Substitutions in a nanobody designed against ferrous iron transport protein A

The target is ferrous iron transport protein A from Euryarchaeota.

Target sequence: MFPLAFVGEGKRVILKYFAGGHGIFRKLVDMGLNPGSEIFVVRNQMAGPLIISVKGGQIALGRGIAMKIYVEVKE

Starting nanobody, numbered sequentially along the chain: QVQLVESGGGSVQAGGSLRLSCAASGSTSSIFAMGWFRQAPGKEREGVAALLSSSGFTYYADSVKGRFTVSLDNAKNTVYLQMNSLKPEDTALYYCAASPDDIVNLRDEEDYDYWGQGTQVTVSA

All structures and binding changes here were computed, not measured.

The first design carried F32Y in CDR1 of the starting nanobody, which served as the parent. Phe32 had rested against the target's Pro49, Ala60 and Gly62. The substitution was predicted to destabilize the complex greatly. Tyr32 could not be placed reliably at the interface, but its added hydroxyl may have been hard to accommodate on this nonpolar patch.

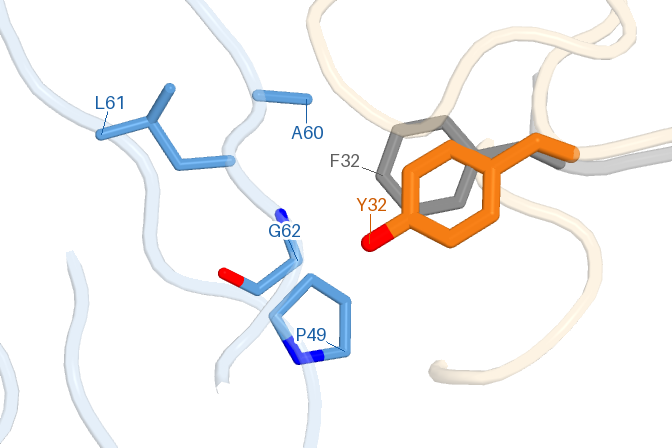
F32Y near target Pro49, Ala60 and Gly62, with the old side chain gray, the new one orange and target residues blue. In every panel, a dashed line is a polar contact in that particular model; the text follows the consensus of the predictions, so the two can differ.

F32K replaced the same ring with a flexible, charged chain, and was predicted to destabilize the complex. Lys32 made no lasting contact, and the side-chain packing of binder Ser55 with target Pro49 and of binder Asp102 with target Gly62 disappeared. Lysine probably could not supply the ring's broad nonpolar face.

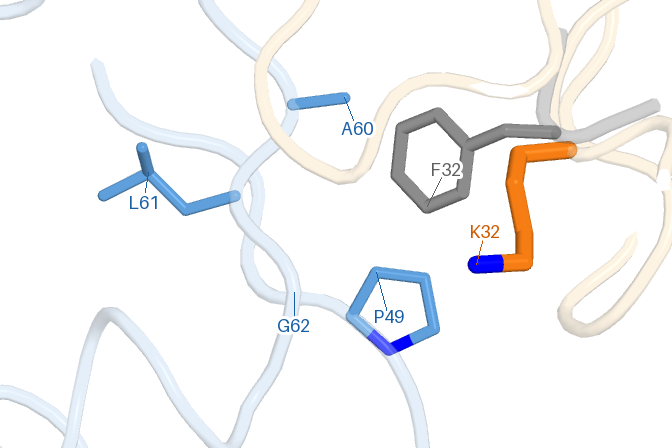
F32K near target Pro49, Ala60 and Gly62.

F32S exchanged that ring for a small polar group. A large destabilization was predicted, with no dependable binding geometry. The three results together suggested that this position needed both bulk and nonpolar character.

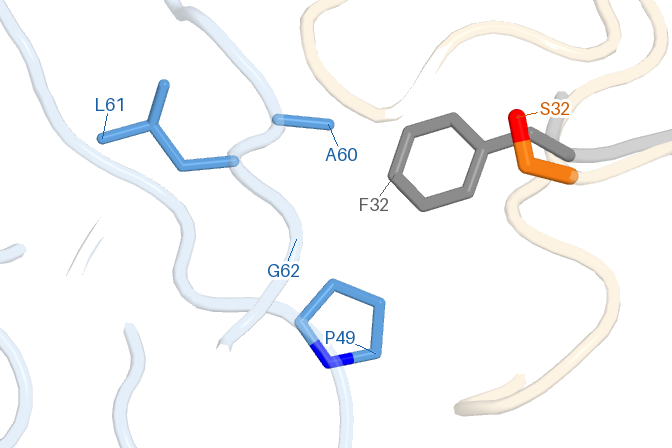
F32S near target Pro49, Ala60 and Gly62.

R107A shortened a CDR3 arginine that only grazed the target's Gly56 and Gly57. It was predicted to stabilize the complex greatly, and the design became the parent. Ala107 had no persistent target contact, so the contacts did not explain the gain. One possibility is that a long, charged side chain had been a burden where it found no partner.

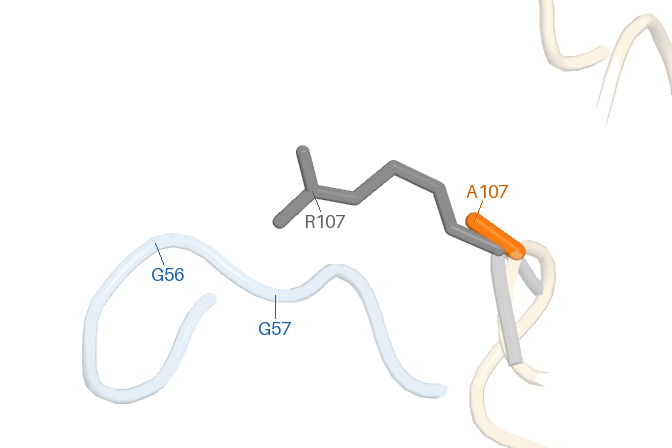
R107A near target Gly56 and Gly57.

In CDR2, S54K replaced a serine that brushed the target's Pro49. Predicted stability was essentially unchanged, and the parent was kept. Lys54 did not engage the target and presumably pointed into solvent.

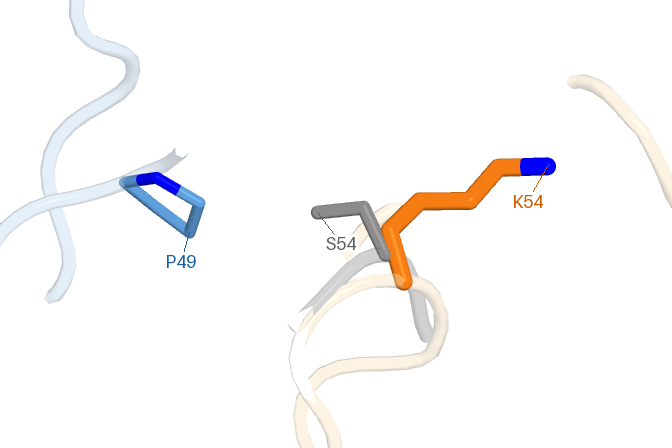
S54K near target Pro49.

D101V+L106W altered two CDR3 residues. Asp101 had formed a salt bridge with the target's Lys27, while Leu106 lay against target Ala60 and shared a backbone hydrogen bond with target Gln58. The pair was predicted to destabilize the complex severely, and no reliable arrangement of the two proteins emerged. Valine cannot form a salt bridge and tryptophan may have been too large, but their effects could not be separated.

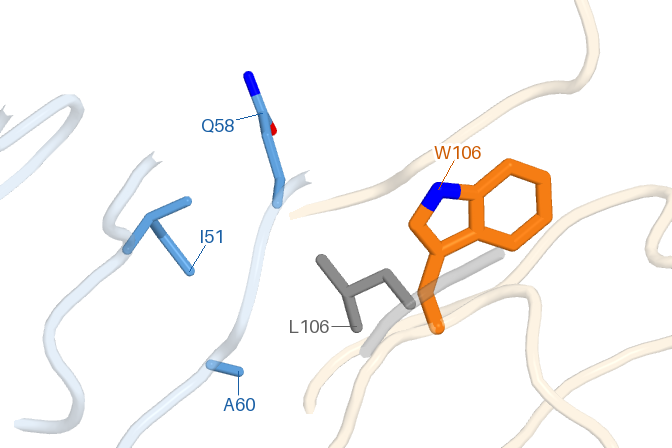
L106W near target Ile51, Gln58 and Ala60.

L52I changed the branching of a CDR2 side chain that contacted the target's Pro49, Ile51 and Ala60. This design was predicted to stabilize the complex and became the parent. Ile52 retained clear packing only with Ala60, so added contact could not account for the improvement. Its beta-branched shape may have suited the surrounding nanobody structure.

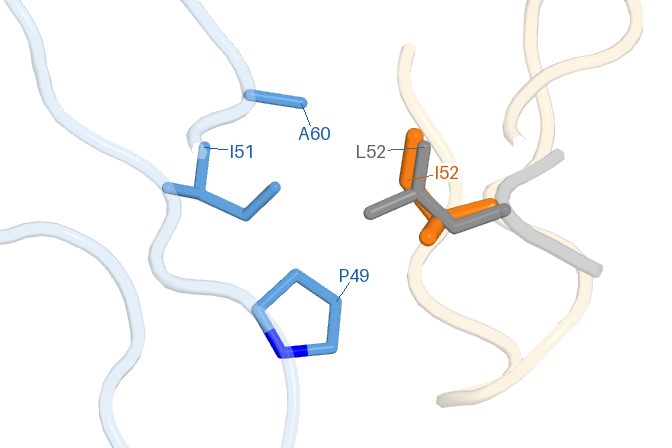
L52I near target Pro49, Ile51 and Ala60.

A33V+I103L combined changes in CDR1 and CDR3. Ala33 had no regular target contact. Ile103 sat against the target's helical residues Lys27, Leu28, Met31 and Ile65 and its strand residue Leu61, with a backbone hydrogen bond to Lys27. The combination was predicted to stabilize the complex, and both substitutions entered the parent.

Val33 lightly touched target Ala60, and Leu103 kept the hydrogen bond and the helical contacts but left Leu61. Binder Phe32 now reached Leu61, binder Ile52 regained target Ile51, and binder Phe57 traded target Val42 for Gln45. The nonpolar side chains seemed to fit better as a group, although neither substitution could be credited alone.

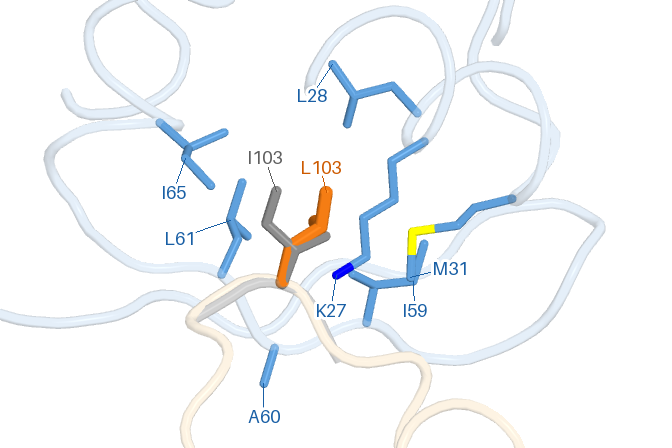
I103L near target Lys27, Leu28, Met31, Leu61 and Ile65.

D102E lengthened a CDR3 residue that lay against the target's Gly62 and Ile65 and made a backbone hydrogen bond with Gly62. The prediction showed no appreciable change in stability, so Asp102 stayed. Glu102 kept both interactions with Gly62, though it and binder Leu103 lost contact with Ile65. The backbone bond, available to either acid, probably mattered more than side-chain length.

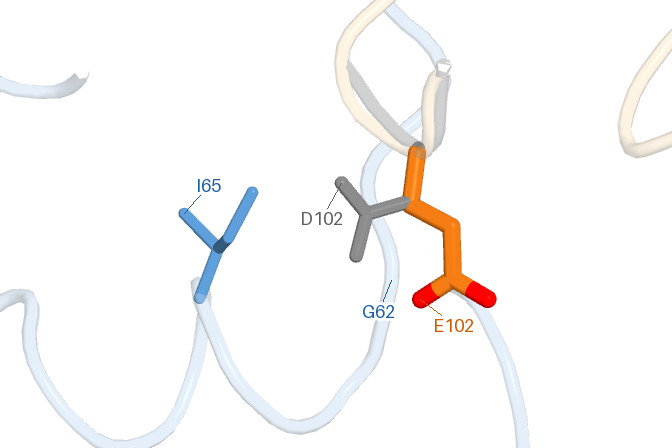
D102E near target Gly62 and Ile65.

F57S removed a CDR2 ring that covered the target's Arg43, Gln45 and Ile51. The complex was predicted to be about as stable as before, and the parent was retained. Ser57 only skimmed Arg43 and Ile51, and binder Leu103 lost target Ile65. Unlike Phe32, this ring apparently contributed little despite its visible contacts.

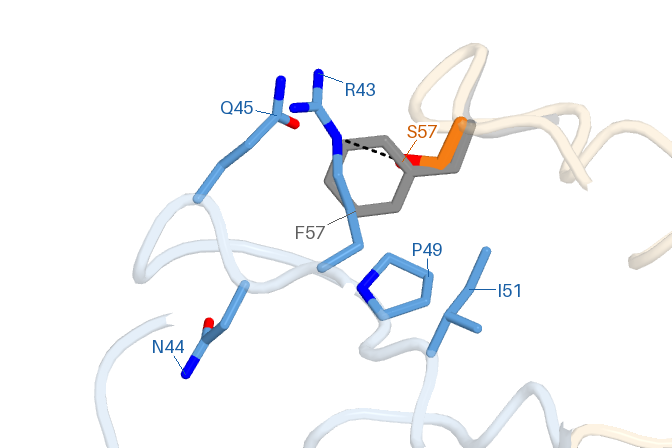
F57S near target Arg43, Gln45 and Ile51.

S54G deleted the binder side chain that brushed target Pro49. It left predicted stability much the same and was not adopted. Gly54 made no sustained contact. With serine, lysine and glycine all comparable, this position appeared peripheral.

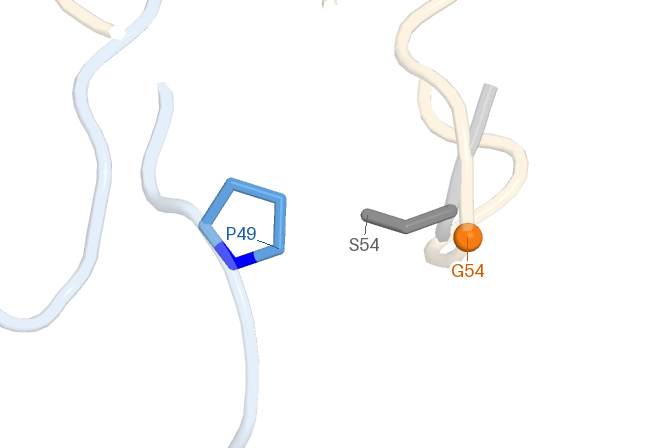
S54G near target Pro49.

V104M changed a CDR3 residue whose backbone was hydrogen-bonded to that of the target's Ala60. The substitution was predicted to destabilize the complex sharply. The bond survived, but binder Phe32, Ile52 and Phe57 lost their contacts with target Leu61, Ala60 and Gln45, respectively. The longer methionine may have displaced its neighbors, which shows how a side chain could matter even when the residue binds through its backbone.

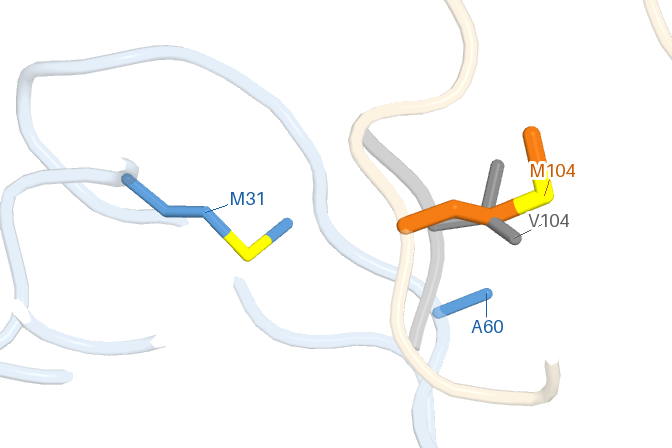
V104M near target Met31 and Ala60.

D111L put a nonpolar side chain in place of a CDR3 aspartate that made glancing contact with the target's Met31. A large loss of stability was predicted. Leu111 did settle against Met31, and binder Phe57 reached target Val42. However, binder Phe32 lost target Leu61, and binder Ile52 lost target Pro49 and Ile51. The new contacts seemed to come at the expense of more valuable central packing.

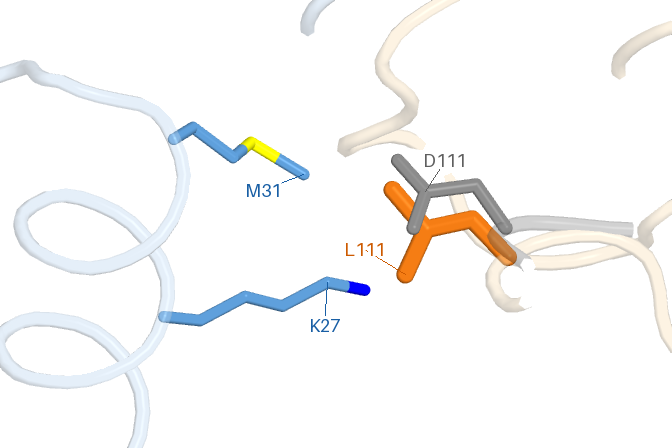
D111L near target Lys27 and Met31.

F57Y+L103R changed the binder ring lying on target Arg43, Gln45 and Ile51, together with the leucine seated against target Lys27, Leu28, Met31 and Ile65. The design was predicted to destabilize the complex strongly. Tyr57 contacted target Val42, Arg43 and Ile51 and hydrogen-bonded to Gln58, and binder Asn105 gained target Ile59. Arg103 lost Leu28 and the backbone bond to Lys27, and brought its positive charge close to that lysine. Binder Phe32 also lost target Leu61, while binder Ile52 and Ser55 lost target Pro49. Charge repulsion at a largely nonpolar site was a plausible cause, but neither substitution was tested alone.

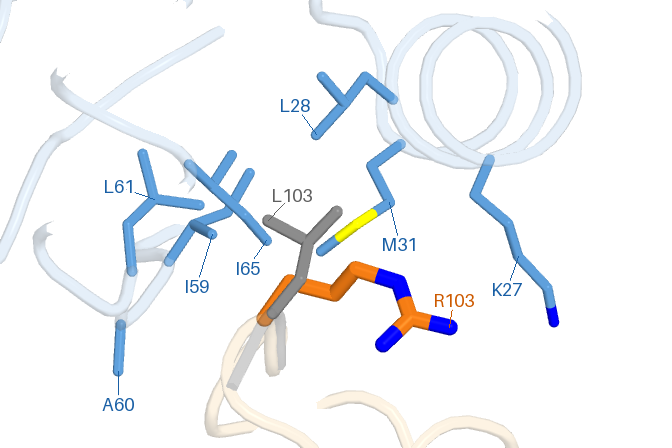
L103R near target Lys27, Leu28, Met31 and Ile65.

F32R+N105S replaced the binder ring that by now contacted target Pro49, Ala60 and Leu61, and a CDR3 asparagine hydrogen-bonded to the backbone of target Gly56. Together they were predicted to destabilize the complex. Arg32 found no stable partner, and Ser105 lost the hydrogen bond, only grazing target Met31, Gln58 and Ile59. Binder Phe57 gained target Val42, but binder Ile52 lost target Pro49 and Ala60, and binder Ser55 lost Pro49. The result agreed with the earlier substitutions of Phe32, although the lost hydrogen bond may also have contributed.

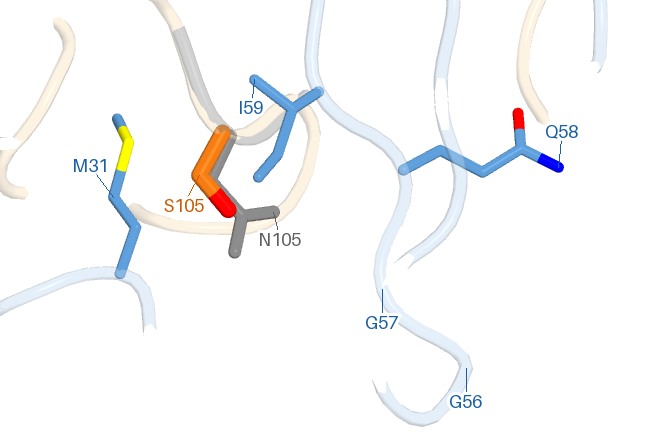
N105S near target Met31, Gly56, Gln58 and Ile59.

I52L restored the original leucine where binder Ile52 now contacted target Pro49, Ile51 and Ala60. No meaningful change in stability was predicted, and Ile52 was kept. Leu52 touched the same residues. Binder Asn105 gained target Ile59, while binder Phe57, Asp102 and Leu106 lost target Gln45, Ile65 and Ile51, respectively. Isoleucine's earlier advantage may therefore have depended on the background before A33V+I103L.

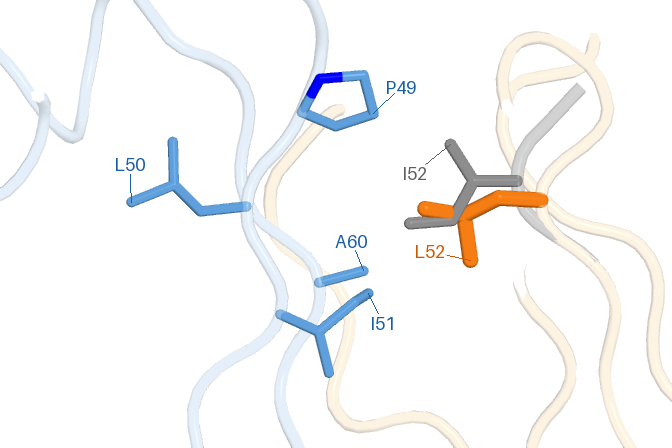
I52L near target Pro49, Ile51 and Ala60.

The best design overall was A33V+L52I+I103L+R107A. Its interface was modelled with confidence, and it was predicted to form a much more stable complex than the starting nanobody.

Final sequence: QVQLVESGGGSVQAGGSLRLSCAASGSTSSIFVMGWFRQAPGKEREGVAALISSSGFTYYADSVKGRFTVSLDNAKNTVYLQMNSLKPEDTALYYCAASPDDLVNLADEEDYDYWGQGTQVTVSA

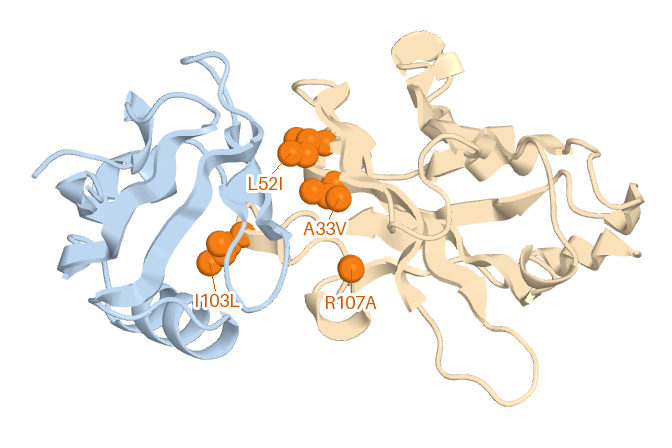
The whole final complex, with the target pale blue, the binder pale orange and side chains that differ from the start as orange spheres.

The predictions favored a binder that pairs its CDR3 backbone with the target and surrounds that pairing with well-fitted nonpolar side chains. Binder residues 102, 104 and 106 supplied backbone hydrogen bonds to target Gly62, Ala60 and Gln58. The target surface around Pro49, Ile51, Ala60 and Leu61 was best served by phenylalanine at binder position 32 and isoleucine or leucine at 52. The helical patch at target Lys27, Leu28, Met31 and Ile65 suited a branched aliphatic residue at binder position 103. The best design also kept Asp101 for its salt bridge to target Lys27, Asn105 for its bond to target Gly56, and Leu106, though none was tested alone.

Elsewhere in the binder, the predictions favored a compact valine at 104 and alanine over arginine at 107, while positions 54, 57 and 102 tolerated the single substitutions tried. They argued against polar or charged replacements for Phe32, methionine at 104, leucine at 111 and, less certainly, a positive charge at 103 beside target Lys27. New contacts at the edge were a poor trade when the central packing was disturbed.